A tryptophan, the bulkiest of the amino acids, sits near the start of a helix in our target, a few residues from an aspartate and a run of leucines. The target is an IDEAL domain-containing protein from Bacillales, possibly just one domain of it.

Target sequence: MLAIHERLAELFTLSRQRRLTASEEAEQQQCLYVNASYCWEMSRLHNESLLADLTGDTAWQQELSEQMLELRDTGRLPKRGK

The binder is a helical minibinder of 66 residues, starting from: MSEELRRELDQAVTSLISIQAANPSEATIEYAKKIKERIELNGYTELAEIMEEVVEELEALLAAAQ

A model of the two together, with the target as the first chain:
């Protein structure tokens, strides 16, 4: 489970008890942004994997496997422009 | 190419296009161009031409958003 998911759960729990501070609200928005980006990239990789399988592009299949493992293990998005 | 394979490729391309259209950017357009190139390299030239039209639409959408 990514660290952003743990932080989002903590901020949600706090928000049920009191109003979040401005700093906590900013952190929540950043976590939401990172989570949305992660979900988007994972969806792209899954759709690309389907296309690579359908076309029989084994080099692409290997590249995608490596990218999905890296994204799953680190939560880091590919560098923009790649 | 079988009709079933063509339909599956069309659906996969459409799904990738939908993802790109939801968040147009220079990076998204470059990504769509790379997908077009992969399709073309695998011999699916008609699909690659359809994908090129989509790239042009994404470029227009991005220009309009700026």

All structures and verdicts on binding here come from computation, not measurement. Each mutant is built on the best design so far, the incumbent, and compared with it. Swaps always refer to binder residues.

Would Y31N+R38Y bind the target better or worse than the starting design? Both positions lie in helix 2. The start has no reliably modelled placement on the target, so their contacts are unknown.

Prediction: Worse. The mutant cannot be placed either. It gives up an aromatic ring at one position and a positive charge at another, and either could matter.

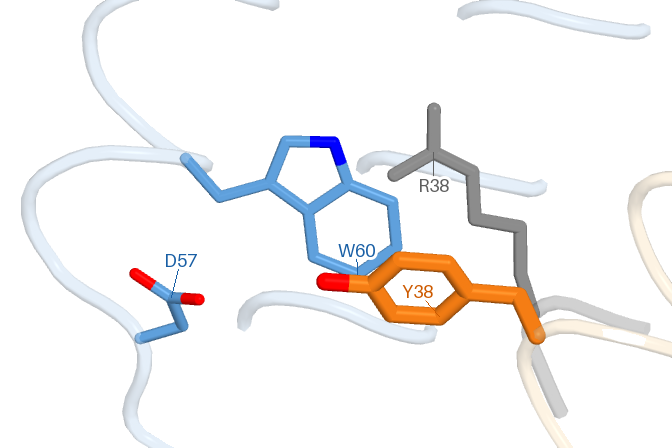
R38Y near target D57 and W60, with the old binder laid onto the new pose; close-ups show the old side chain gray, the new one orange and target residues blue. Throughout, dashed lines are the polar contacts of just the one model drawn; the discussion ignores those that don't recur across predictions.

Does R38S alone outperform the incumbent? It trades that helix 2 arginine for a short, neutral serine.

Prediction: No, it underperforms. There is still no dependable pose, but a lone swap suggests that the arginine's length or charge is useful.

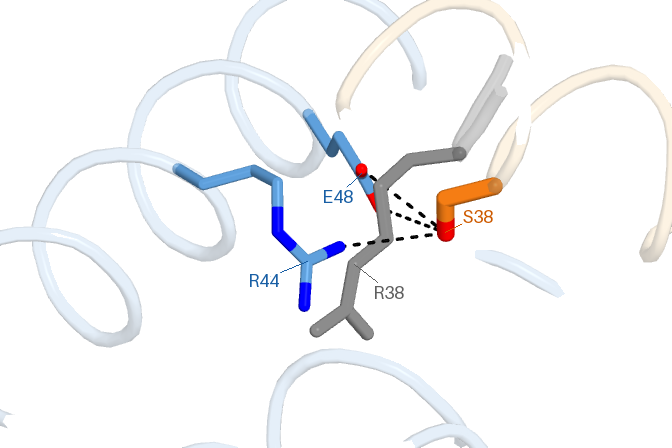
R38S near target R44 and E48, with the old binder laid onto the new pose.

Would I19H+Y31F be a stronger or weaker candidate? A helix 1 isoleucine becomes histidine and the helix 2 tyrosine loses its hydroxyl, neither having known partners.

Prediction: Neither; it seems equivalent. With the docking unresolved, contacts cannot say why.

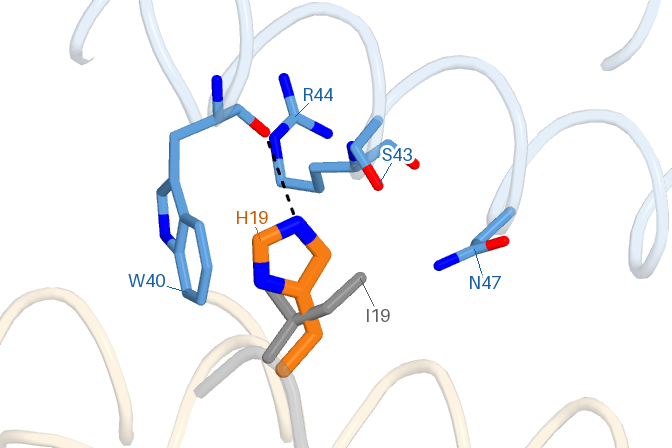
I19H with target W40, S43, R44 and N47.

Would L9P+E30F bind better or worse? Proline replaces a leucine in helix 1, and phenylalanine a glutamate in helix 2.

Prediction: About the same. Proline usually disrupts a helix, but a tie between two designs that cannot be placed is weak evidence that it is harmless.

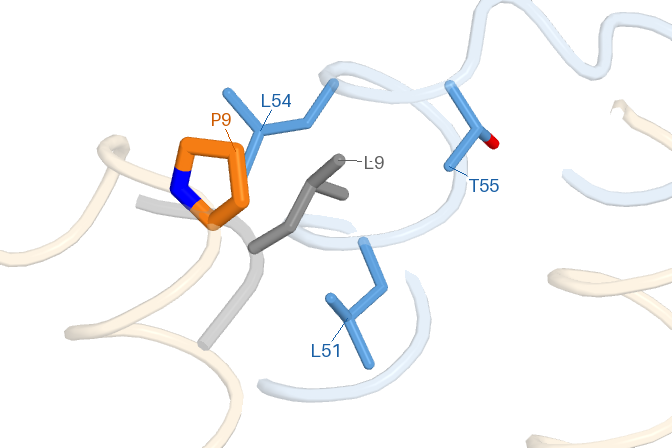
L9P with target L51, L54 and T55.

Does L16T+N42E outperform the incumbent? A helix 1 leucine becomes smaller and more polar, while an asparagine late in helix 2 becomes an acid.

Prediction: No, it underperforms. Lost hydrophobic surface or added charge could be responsible, and there is no trustworthy pose to decide between them.

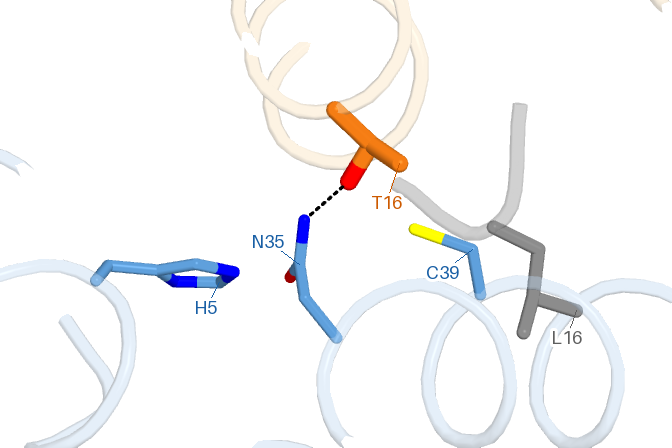
L16T near target H5, N35 and C39, with the old binder laid onto the new pose.

Would I19V+N42Q be a stronger or weaker candidate? Both swaps are conservative, removing a carbon in helix 1 and adding one in helix 2.

Prediction: Weaker, it seems. Position 42 has now changed in two losing mutants, which hints at a preference for asparagine, though both carry a second swap and neither docks convincingly.

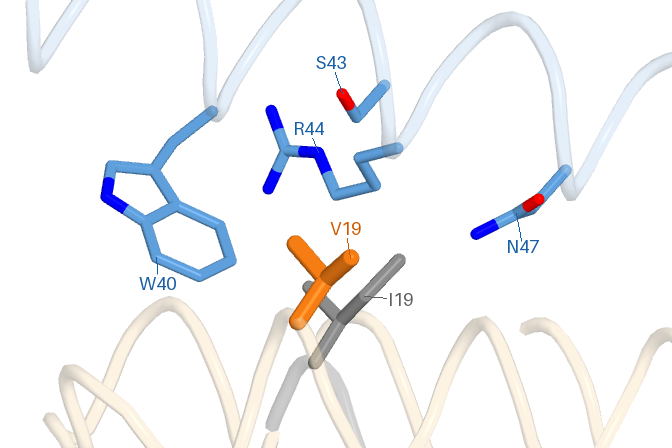
I19V with target W40, S43, R44 and N47.

Would A27V+R38A bind better or worse? In helix 2, an alanine grows into valine and the arginine shrinks to alanine.

Prediction: Worse. Contacts remain unknown, but every mutant lacking R38 has so far fallen behind. The starting design is still the incumbent.

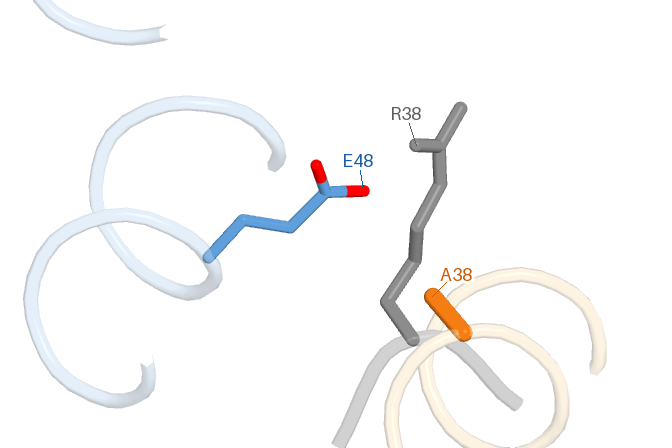
R38A near target E48, with the old binder laid onto the new pose.

Does I35Y+I39F outperform the incumbent? Two isoleucines a turn apart on helix 2, with no established contacts, become aromatic.

Prediction: Yes, by a wide margin, and the binder now takes a well-defined position. Its Y35 lies against target E48, L51 and W60 and hydrogen bonds to E48, while its F39 rests on target L51 and T55. The larger side chains plausibly fill out a hydrophobic patch around L51, though neither can be credited alone. Both swaps carry forward.

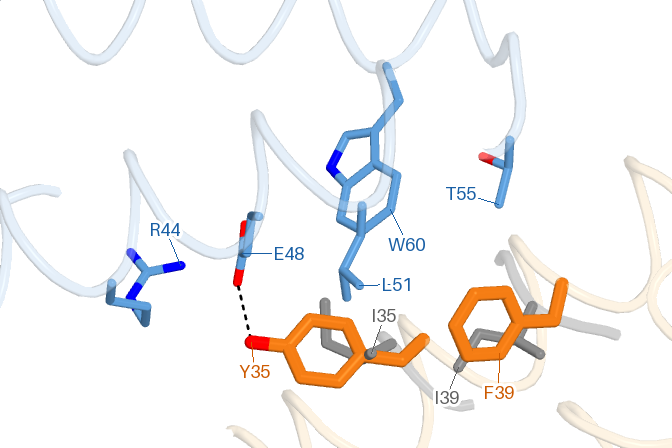
I35Y+I39F with target R44, E48, L51, T55 and W60.

Would Y35L+R38M be a stronger or weaker candidate? Binder Y35 touches target E48, L51 and W60, and binder R38 forms a salt bridge with target D57 while leaning on W60.

Prediction: Much weaker, it seems, and the defined pose is lost. Leucine and methionine are hydrophobic, but their side chains can supply neither the hydrogen bond nor the salt bridge. Given R38S, losing the arginine is probably at least part of the problem.

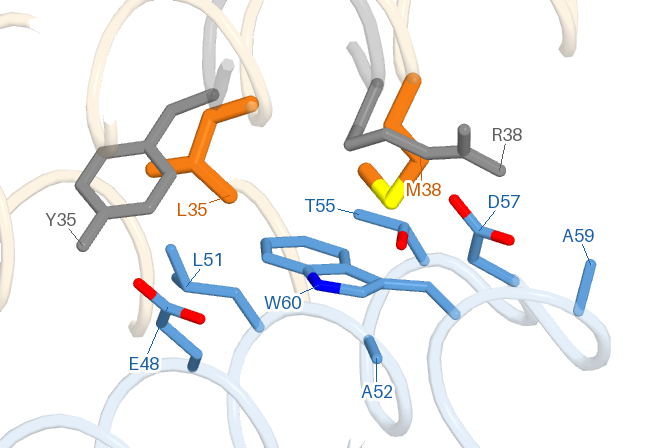
Y35L+R38M laid onto the earlier design's pose, near target E48, L51, D57 and W60.

Would E8A bind better or worse than the incumbent? This helix 1 glutamate lies against target L54.

Prediction: Better. The alanine only grazes target L50, L51 and L54, and the pose shifts. Binder E4 now meets L54, binder L5 takes over from L9 against target L54 and T55, and binder A12 leaves L50. Removing a charge from beside these leucines may let the helix settle more comfortably. E8A joins the incumbent.

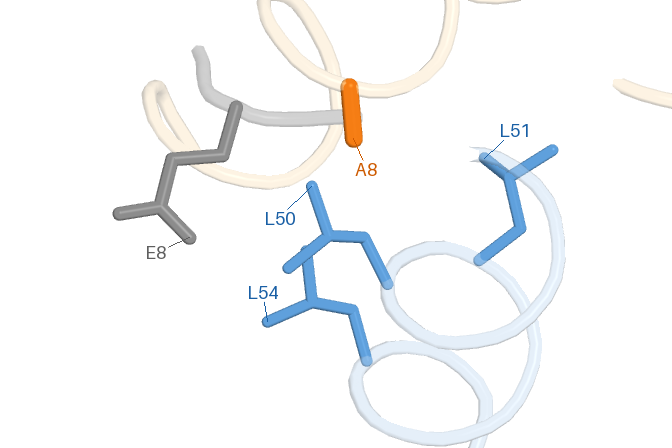
E8A near target L50, L51 and L54, with the old binder laid onto the new pose.

Does R38N outperform the incumbent? The arginine pairs with target D57 and lies along W60; asparagine is also polar, but shorter and neutral.

Prediction: No, it falls far behind. Asparagine still touches W60 but loses the salt bridge. Binder S15 also loses its hydrogen bond to target N47, and binder K34 leaves W60. A new salt bridge from binder E30 to target R80 does not make up the difference, suggesting that the charge pair with D57 is especially valuable.

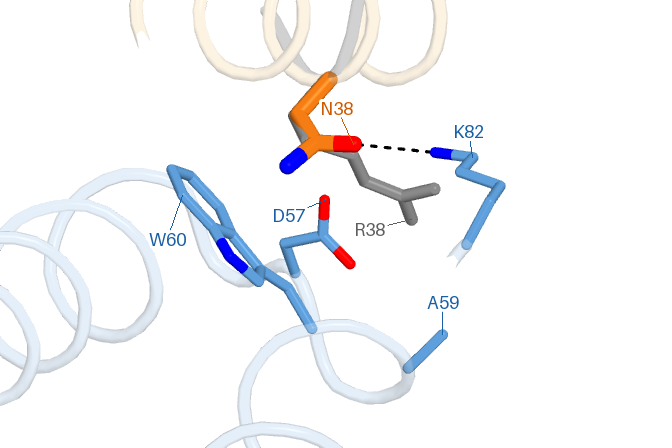
R38N with target D57, A59, W60 and K82.

Would L9W+N42P be a stronger or weaker candidate? Binder L9 only brushes target L51, while binder N42 sits against target D57 and hydrogen bonds to it.

Prediction: Far weaker, it seems, with no reliable placement. Proline cannot donate that hydrogen bond and may distort the end of helix 2. The bulky tryptophan could also crowd the interface.

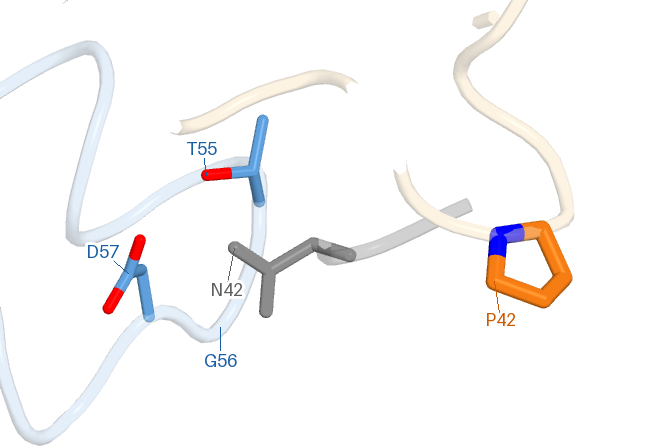
N42P laid onto the earlier design's pose, near target T55, G56 and D57.

Would Y31D+L47P bind better or worse? Binder Y31 lies against target R44 and hydrogen bonds to it, and L47, in binder helix 3, makes glancing contact with target T55.

Prediction: About the same. The aspartate forms a salt bridge with target R80 but sits near the like charge of target E48, effects that may cancel. Binder A27 also reaches R80, while the proline has no lasting target contact. Neither swap is kept.

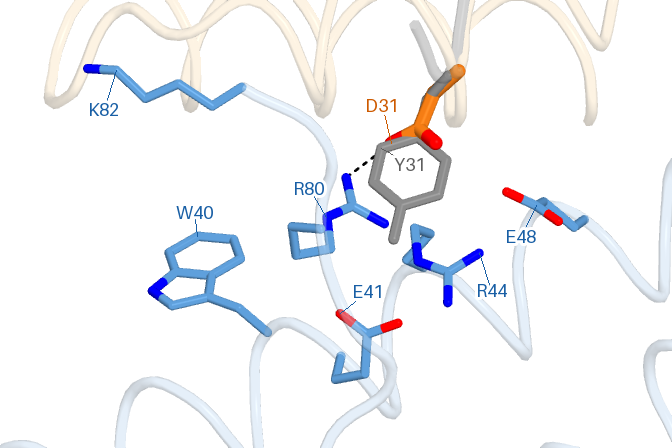
Y31D with target W40, E41, R44, E48, R80 and K82.

Does L47A outperform the incumbent? It trims the same leucine that skims target T55.

Prediction: No, they perform alike. Alanine makes no consistent contact with the target. Together with the proline result, this suggests that position 47 contributes little to the interface.

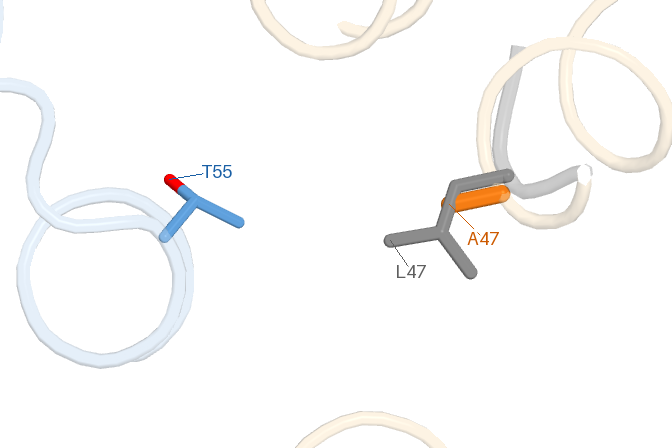
L47A with target T55.

Would L5M be a stronger or weaker candidate? This helix 1 leucine rests on target L54 and T55.

Prediction: Neither; it seems equivalent. Methionine keeps L54 but not T55, and the hydrogen bond from binder S15 to target N47 disappears. Either hydrophobic side chain appears adequate to cover L54, and the incumbent keeps its leucine.

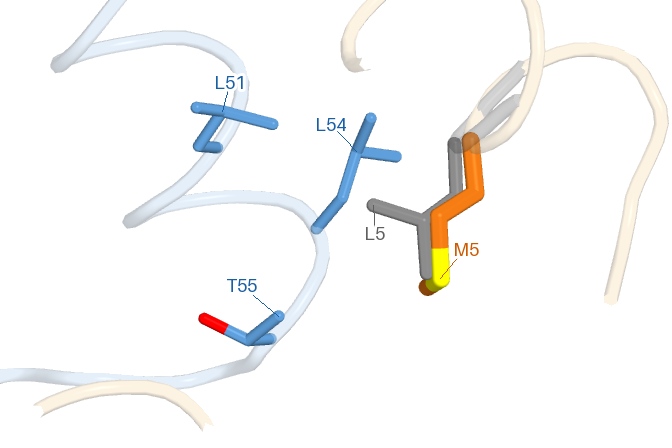
L5M with target L51, L54 and T55.

Would Y31D+N42H bind better or worse? The old residues hydrogen bond to target R44 and D57, respectively.

Prediction: Far worse. The aspartate forms salt bridges with target R44 and R80, again close to E48, and the histidine touches target T55 and D57, keeping a hydrogen bond to the latter. The pose shifts, rearranging helix 1 along target N47, L54 and T55. These contacts do not readily explain so large a drop. Since Y31D is tolerated alongside L47P, suspicion falls on the bulkier histidine or on the combination.

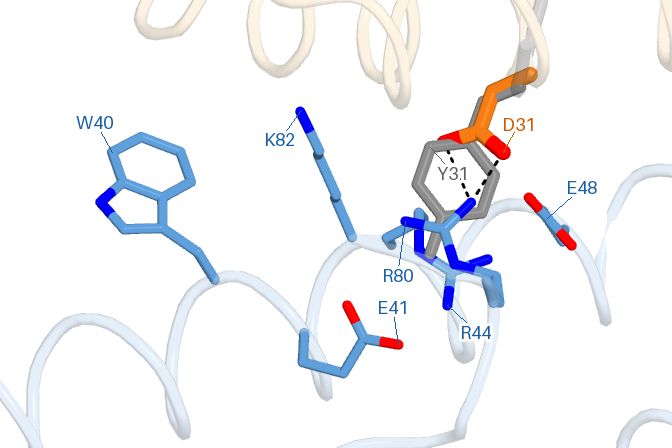
Y31D with target W40, E41, R44, E48, R80 and K82.

Does I19H+Y35I outperform the incumbent? Binder I19 touches target W40. Binder Y35, which here returns to isoleucine, contacts target L51 and W60 and hydrogen bonds to E48.

Prediction: Yes, it outperforms. Histidine stays against W40, and isoleucine still reaches E48, L51 and W60 without the hydrogen bond. Binder S15 and Y31 gain hydrogen bonds to target W40 and E41, respectively, while binder Q11 and S15 lose theirs to target N47 and binder K34 leaves W60. A better fit around W40 is one possible reason, though the swaps are not separated. Tyrosine at 35 appears dispensable here, hinting that F39 matters in the earlier gain. Both new swaps are kept.

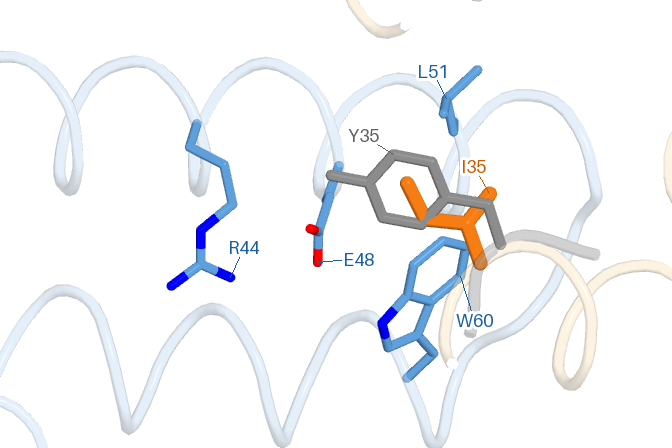
Y35I with target R44, E48, L51 and W60.

Would R38V be a stronger or weaker candidate? In the new incumbent, the arginine still pairs with target D57 and lies on W60.

Prediction: Much weaker, it seems, and the binder can no longer be placed with confidence. Valine has neither the reach nor the charge to pair with D57, which fits the other replacements at this position.

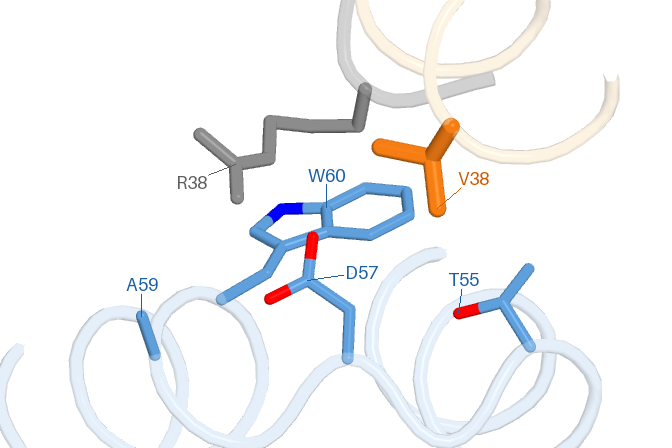
R38V laid onto the earlier design's pose, near target T55, D57, A59 and W60.

Would Y44I bind better or worse? This tyrosine sits in the binder loop after helix 2 and touches target T55.

Prediction: About the same. Isoleucine keeps the T55 contact, so the ring seems unnecessary. Elsewhere, binder L9 gains contact with target L51 and binder Y31 loses target K82. The incumbent stands.

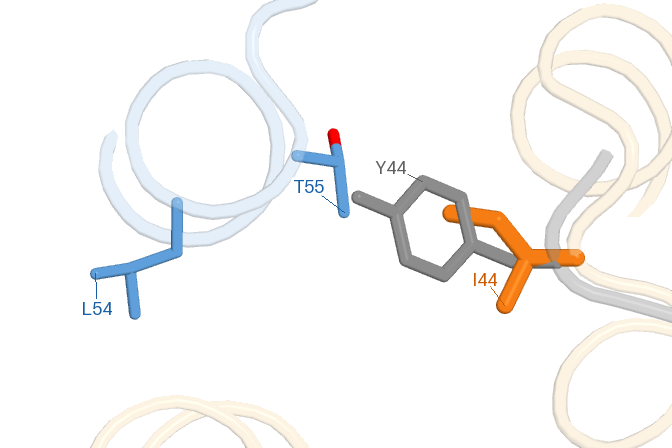
Y44I with target L54 and T55.

The best design overall is the one produced by I19H+Y35I. With position 35 back to isoleucine, it differs from the start by E8A+I19H+I39F. It is predicted to bind far better than the start, with a confidently modelled interface.

Final sequence: MSEELRRALDQAVTSLISHQAANPSEATIEYAKKIKERFELNGYTELAEIMEEVVEELEALLAAAQ

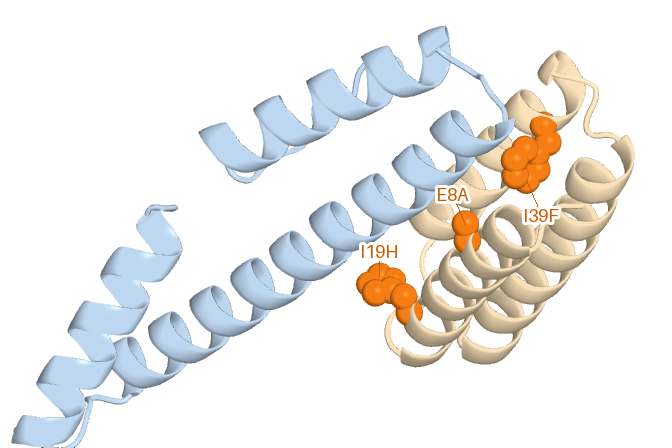
The final complex, with the target pale blue, the binder pale orange and side chains that differ from the start as orange spheres.

What does this target want from a binder? The predictions favor a helix 2 that combines hydrophobic packing with well-placed polar groups. Binder I35 and F39 cover the patch formed by target L51, T55 and W60. Phenylalanine at 39 is present in every confidently placed design, while position 35 can hold isoleucine or tyrosine. The clearest preference is for arginine at 38, long enough to lie on target W60 and pair with D57. A compact asparagine at 42 also bonds to D57 and appears favored, though it is never swapped alone. Binder K34 adds a salt bridge to target E63, and binder Y31 hydrogen bonds to target E41 and R44.

On helix 1, the predictions favor a hydrophobic residue at 5 and a small, uncharged one at 8, facing target L54 and L50, with binder S15, L16 and H19 gathered around target W40. Binder positions 44 and 47 look tolerant. What they argue against is replacing R38, disturbing N42, or putting glutamate at position 8 beside the target's leucines.